The surface covered by this binder was mostly helical: a hydrophobic stretch of leucine, valine and phenylalanine, a patch of small residues beside a tyrosine, and a scattering of arginines and glutamates. It belongs to a putative MarR family transcriptional regulator from Actinomycetes.

Target sequence: MRESNPVERITQAPAFLLFRVGDAARDAVERSLERHGLRGKDFRVLAYAGTGTFAQQDLCRETGLDRTTMVAVIDRLERLGLAVRERGTDRRRQVVVPTEAGRRVLGTALTELEQVQEEFLAVLTPTARRGLHSALTRLFAVHDPSCAPDGTDPVDR

Starting design, a 64-residue minibinder with three helices: ETALEEGRRIAERYRGTPAGRALRRFVDRVEEERRRHHHHHHEDDEELVSIATRALLVVEYLDN

At the outset, the binder's third helix made most of the contacts, laying Ile51, Ala55, Leu56, Val58, Val59 and Leu62 against the target and pairing Asp63 with target Arg44. Its second helix met target Tyr48, Thr51 and Glu62, while the first reached target Phe140.

In each round, a script made one or more swaps in the current lead, the best design up to that point. All structures and outcomes here came from computation, and none was measured in an experiment.

In round 1, the binder was altered by Y14F, A22G and R54L, and its predicted grip loosened sharply. Binder Tyr14 had grazed target Phe140 and Ser146, Ala22 had rested on target Tyr48, and Arg54 on target Leu110. Glycine removes a side chain and tends to destabilize helices, a plausible cost here. But the variant could not be placed reliably on the target, so its new contacts were unknown.

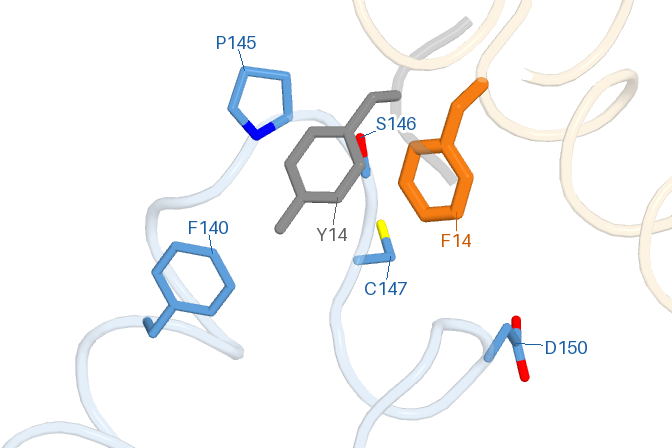
Y14F overlaid on the earlier pose near target Phe140 and Ser146, with the old side chain gray, the new one orange and target residues blue. Here and below, any dashes link polar atoms that lie close in one sampled model; the text goes by what most predictions agree on, which may be fewer bonds.

For round 2, the model said that R13F, R54Y and V58M greatly weakened the interface. The original residues had leaned on target Phe140, Leu110, and the Phe43 and Leu113 pair, respectively. Greasier side chains might seem suited to such partners, yet no dependable arrangement emerged, and the old contacts did not explain why.

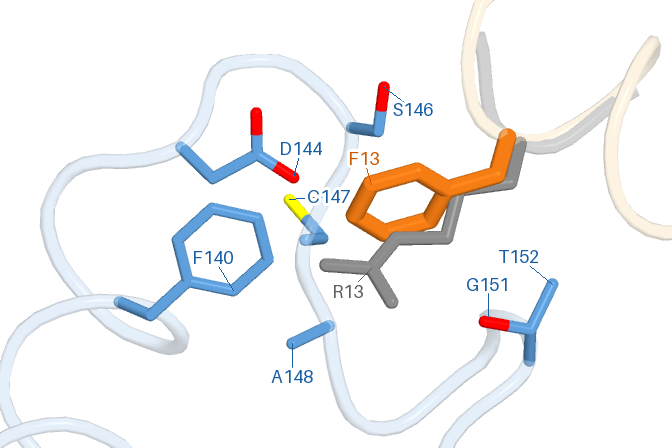
R13F overlaid on the earlier pose near target Phe140, Asp144 and Cys147.

Should the binder carry R9T, I10H and F26R, ran the prediction in round 3, its affinity would fall steeply. Of the replaced residues, only Phe26 on the second helix had a steady partner, target Thr51. Trading its ring for a charge may have spoiled that packing, though the first-helix swaps could also have disturbed the fold. The complex was too uncertain to tell.

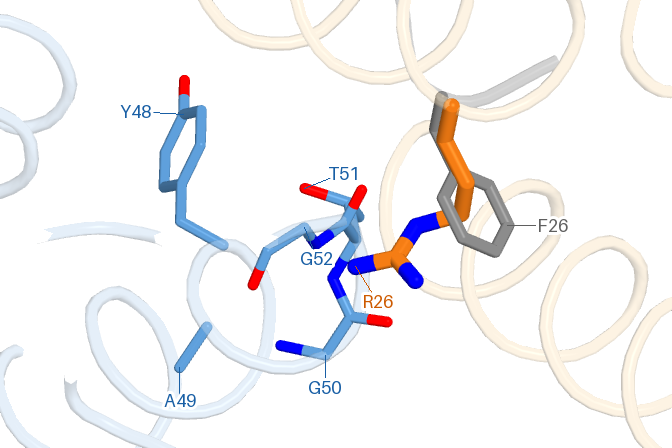
F26R overlaid on the earlier pose beside target Tyr48 and Thr51.

Round 4 brought G7A, V30R and V58I, and the computed grip slackened. Binder Gly7 and Val30 had no lasting contact with the target, while Val58 had sat against target Phe43 and Leu113. Isoleucine is only a little larger than valine, but with no trustworthy structure, its effect could not be separated from those of its companions.

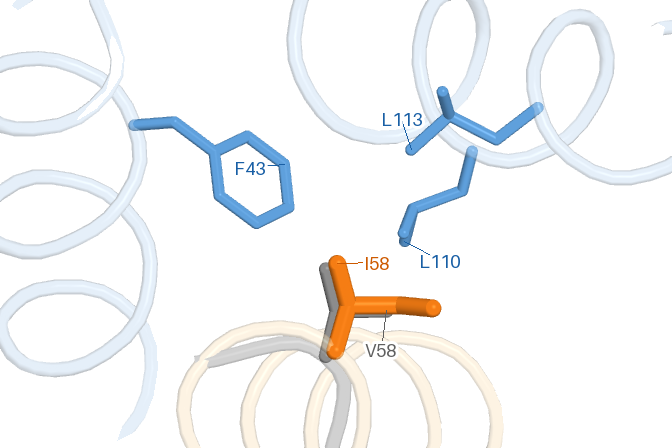
V58I beside target Phe43, Leu110 and Leu113.

In round 5, the model said that L62V alone weakened the interface. Near the binder's end, Leu62 had packed against target Arg26 and Val29, with a backbone hydrogen bond to that arginine. The variant's placement was unclear, but valine is shorter and less comfortable in a helix, so lost reach or local shape seemed a likely cause.

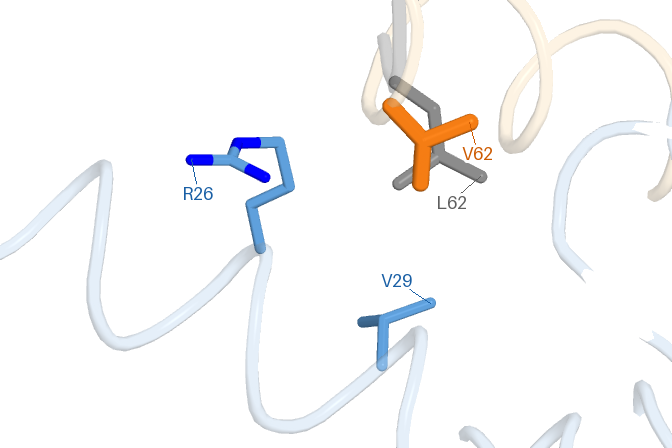
L62V beside target Arg26 and Val29.

With R13Y, F26H and V59L in round 6, affinity was expected to drop a long way. The swaps touched every binder helix: Arg13 had met target Phe140, Phe26 had met target Thr51, and Val59 had nestled against target Phe43 and Arg44. Histidine is more polar than phenylalanine and leucine bulkier than valine, but there was no credible complex to show what mattered.

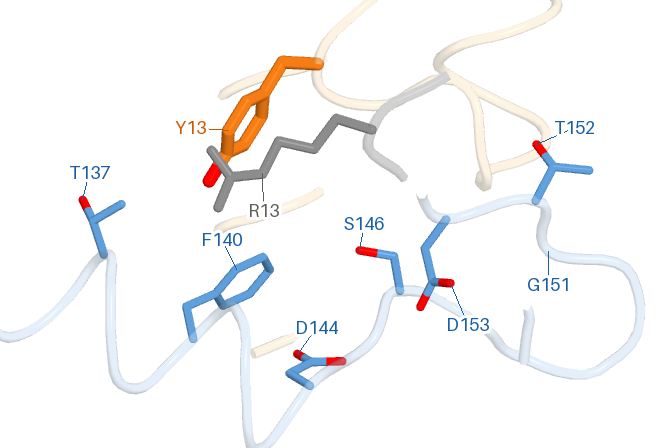
R13Y near target Phe140, Asp144 and Ser146.

Round 7 changed the binder by L56A only, and its predicted hold became far looser. Leu56, midway along the third helix, had spanned target Ala47, Tyr48 and Thr51. Without it, the model found no convincing placement. Since alanine suits helices well, the loss probably reflected missing hydrophobic bulk.

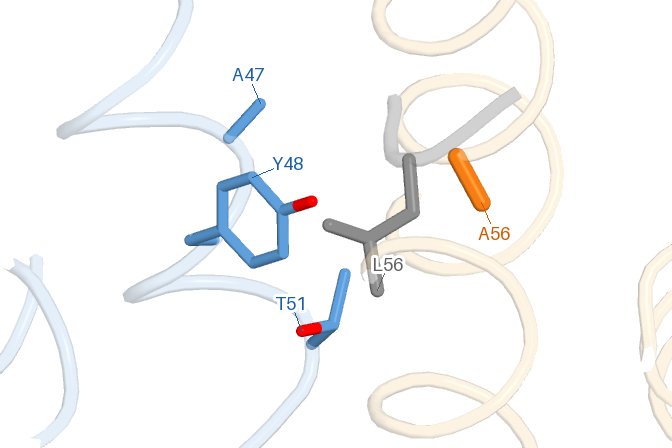
L56A facing target Ala47, Tyr48 and Thr51.

According to the model, round 8's I10F, Y14R and V59L left the interface much weaker. Binder Ile10 had no regular target partner and Tyr14 only a glancing touch, leaving Val59, against target Phe43 and Arg44, as the main contact changed. Again the binding arrangement was unresolved. V59L had now appeared in two large losses, which suggested a tight space without proving it.

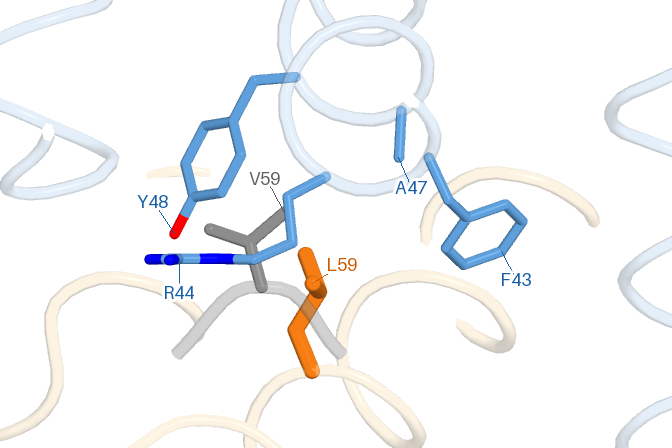
V59L among target Phe43, Arg44, Ala47 and Tyr48.

Were the binder to carry R13K, L48H and L62Q, as in round 9, its predicted affinity would plunge. Lysine kept the charge of binder Arg13, near target Phe140, and Leu48 had merely brushed target Arg103. Glutamine put a polar group where Leu62 had met target Arg26 and Val29. Round 5 made that swap a reasonable suspect, though no reliable structure backed the idea.

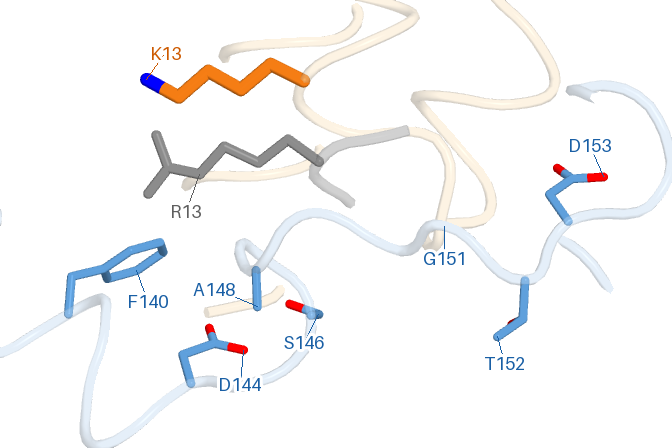
R13K near target Phe140, Asp144 and Ser146.

In round 10, the binder was altered by A52Y, and its modelled grip tightened. Ala52, on the third helix, had hardly reached target Thr51. Tyrosine stretched across target Ala47, Gly50, Thr51 and Leu106. Small target residues leave room for a broad ring, and this one apparently filled space that alanine had left empty. The swap came alone, so it earned the credit, and this variant became the current lead.

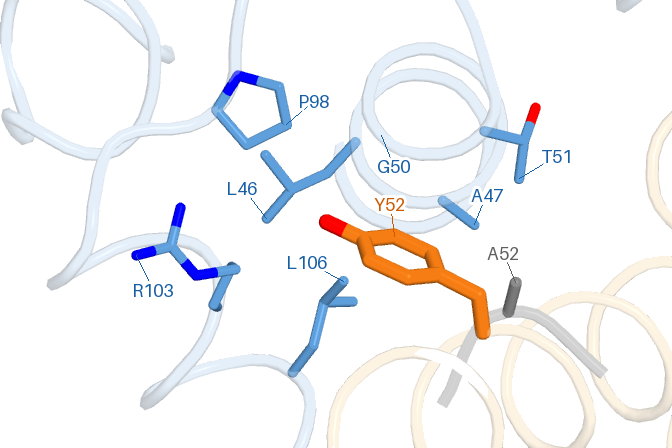
A52Y beside target Ala47, Gly50, Thr51 and Leu106.

The model said that I51F, Y52A and Y61F, in round 11, weakened the interface. Binder Phe51 kept target Leu106 and added Gly107 and Leu110, while the ring at binder position 61 moved from target Phe140 to Ala25, Arg26 and Val29. Ala52, however, was back to skimming target Thr51. Among other shifts, binder Leu56 lost target Ala47 and binder Leu62 lost target Val29. Giving up Tyr52 probably outweighed the new packing, and the current lead stayed.

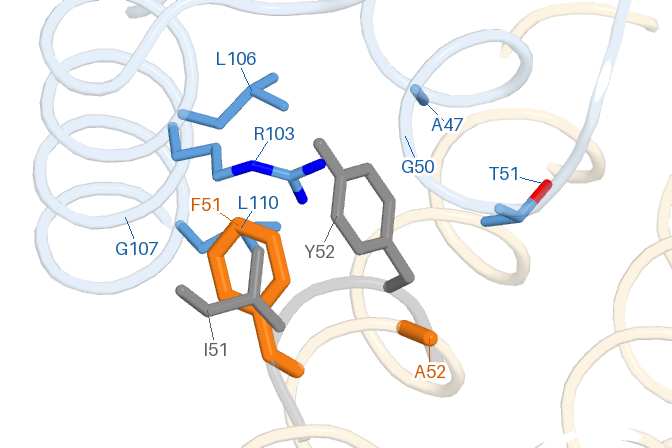
Y52A and I51F near target Ala47, Thr51, Leu106 and Leu110.

Given Y14F, I51L and Y61A in round 12, the binder's affinity was predicted to rise. Binder Phe14 lay on target Ser146, whereas the current lead's tyrosine had lain on Cys147. Leu51 reached target Arg103 as well as Leu106. Ala61 gave up packing on target Phe140 but made a backbone hydrogen bond to target Arg26, against which binder Leu62 now packed too. A smaller side chain may have let the helix end settle, though no swap was tested alone. All three were carried forward.

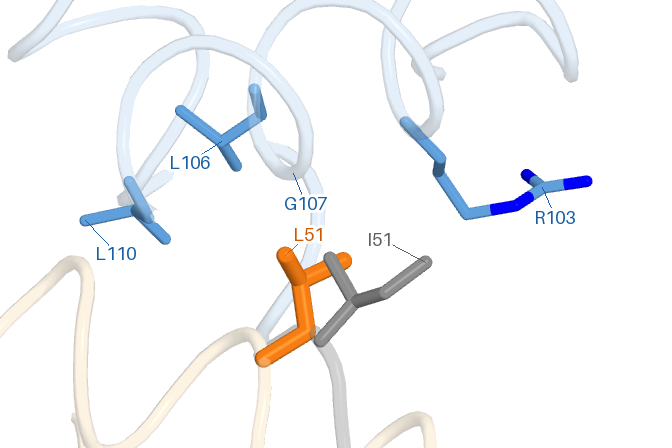
I51L beside target Arg103, Leu106, Gly107 and Leu110.

Round 13 introduced F26M, V58L and A61E, and the computed grip loosened greatly. Methionine removed the binder's ring from target Thr51, and leucine reshaped its contact with target Phe43, Leu110 and Leu113. Glutamate added a charge where Ala61 had bonded to target Arg26. That pairing sounds attractive, but no clear complex formed in the model, and the cause remained open.

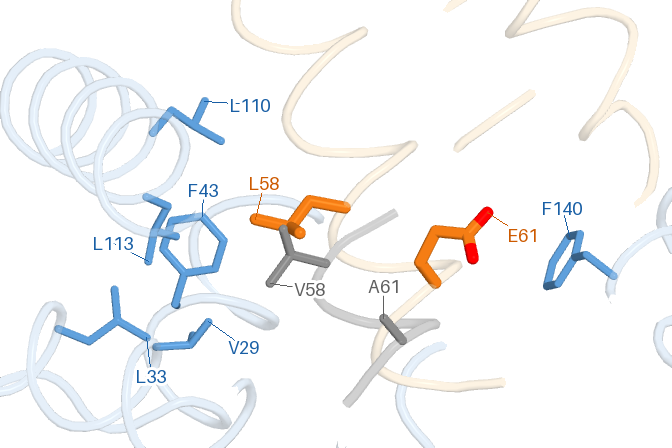
V58L and A61E near target Val29, Phe43, Leu113 and Phe140.

In round 14, the model judged that Y52H weakened the interface. Histidine still covered target Ala47, Gly50 and Thr51, and even added a hydrogen bond to the Ala47 backbone. But it no longer reached target Leu106, and binder Leu56 lost touch with target Thr51. The new bond apparently could not repay the packing supplied by the larger ring, so tyrosine stayed.

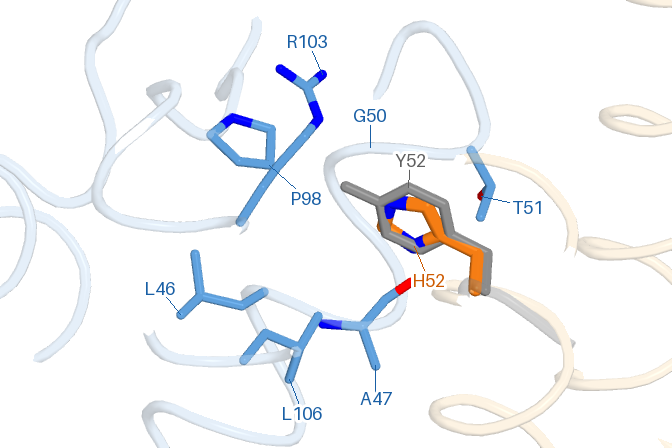
Y52H beside target Ala47, Gly50, Thr51 and Leu106.

Should the binder carry E12R, A22V and V58W, went the prediction for round 15, its affinity would climb. Binder position 12 made no steady target contact either way. Val22 kept target Tyr48 and added Thr51 and Glu62. Trp58 retained the old valine's partners, target Phe43, Leu110 and Leu113, and extended to Val29 and Gln117.

Other contacts shifted too: binder Phe14, Leu62 and Asp63 gained packing on target Phe140, Phe43 and Arg44, respectively, while binder Arg54, Leu56 and Leu62 lost it on target Leu110, Ala47 and Arg26. Fuller hydrophobic coverage from positions 22 and 58 was the likeliest benefit, in unknown shares. All three swaps entered the current lead.

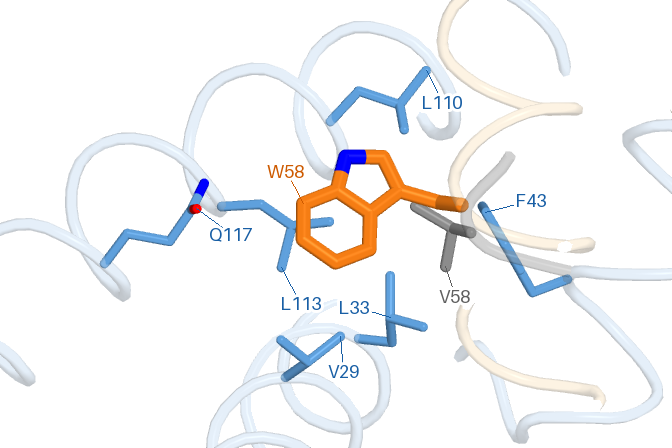
V58W among target Val29, Phe43, Leu110, Leu113 and Gln117.

In round 16, the binder received R12E, L51I and W58D, and its predicted hold weakened drastically. The first two swaps restored residues that earlier leads had tolerated. Aspartate, though, offered a short, charged side chain to the largely oily patch around target Phe43, Leu110 and Leu113 that tryptophan had covered. That was the probable cause, although the variant had no dependable placement to inspect.

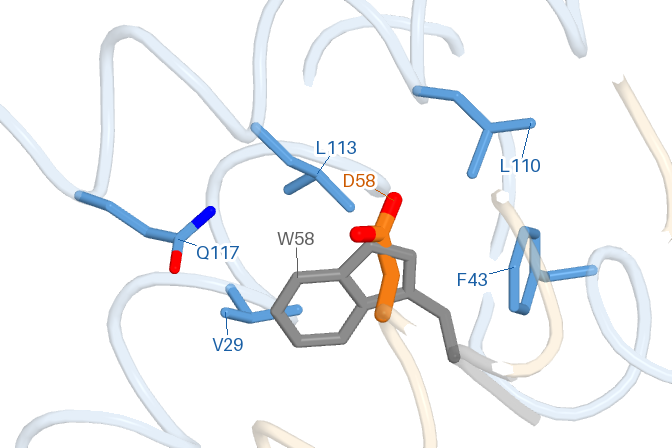
W58D overlaid on the earlier pose near target Val29, Phe43 and Leu113.

For round 17, the model said that E6R, G16N and H42E left the interface about as strong as before. Binder position 6 lay in the first helix and the others in loops, and none held a steady target contact before or after. That probably explained why even a charge reversal mattered so little. The swaps were not kept.

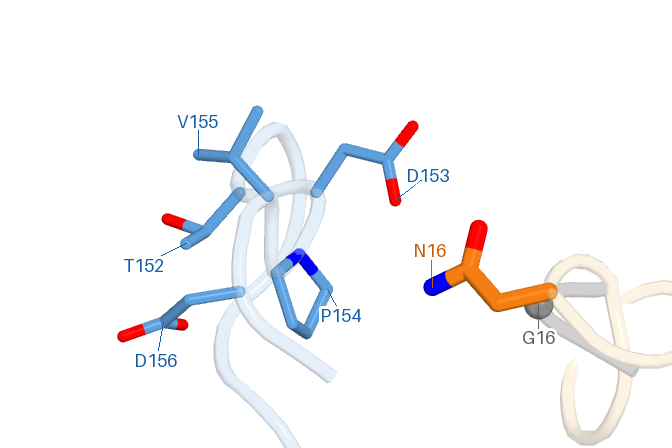
G16N near target Thr152, Asp153 and Pro154.

The best design overall was the one from round 15, with a confidently modelled interface and far better predicted binding than the start. It carried E12R, Y14F, A22V, I51L, A52Y, V58W and Y61A.

Final sequence: ETALEEGRRIARRFRGTPAGRVLRRFVDRVEEERRRHHHHHHEDDEELVSLYTRALLWVEALDN

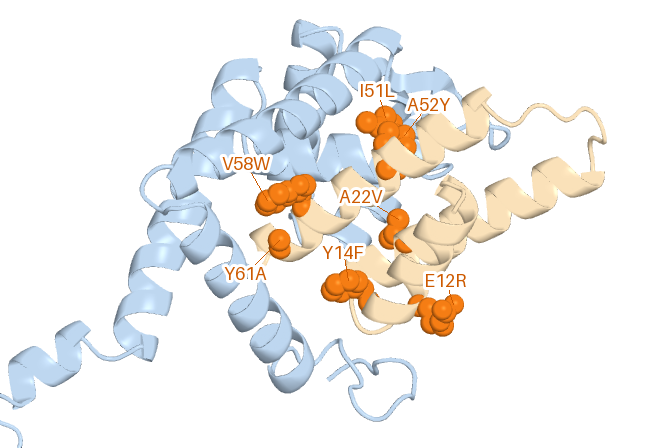
The whole final complex, with the target pale blue, the binder pale orange and side chains that differ from the start as orange spheres.

For this target, the predictions favored a binder whose third helix presented a well-filled hydrophobic face. Single swaps gave the firmest evidence: tyrosine at 52 to bridge target Ala47, Gly50, Thr51 and Leu106, leucine at 56 against target Tyr48, and leucine at 62 by target Arg26 and Val29. Grouped swaps supported tryptophan at 58 over target Phe43 and its neighboring leucines, along with valine at 22, leucine at 51, phenylalanine at 14 and a small alanine at 61. Every lead also kept binder Phe26 and Val59 for packing, Arg29 for a hydrogen bond to the backbone of target Thr51, and Arg25 and Asp63 for salt bridges to target Glu62 and Arg44.

The predictions argued against shrinking binder positions 52, 56 or 62 and, less directly, against putting a charge at 58 or replacing Phe26 or Val59. Extra hydrophobic bulk was no guarantee, since methionine, isoleucine and leucine at 58 all appeared in losing combinations. The larger side chains that the predictions favored kept their existing partners while reaching neighboring target surface.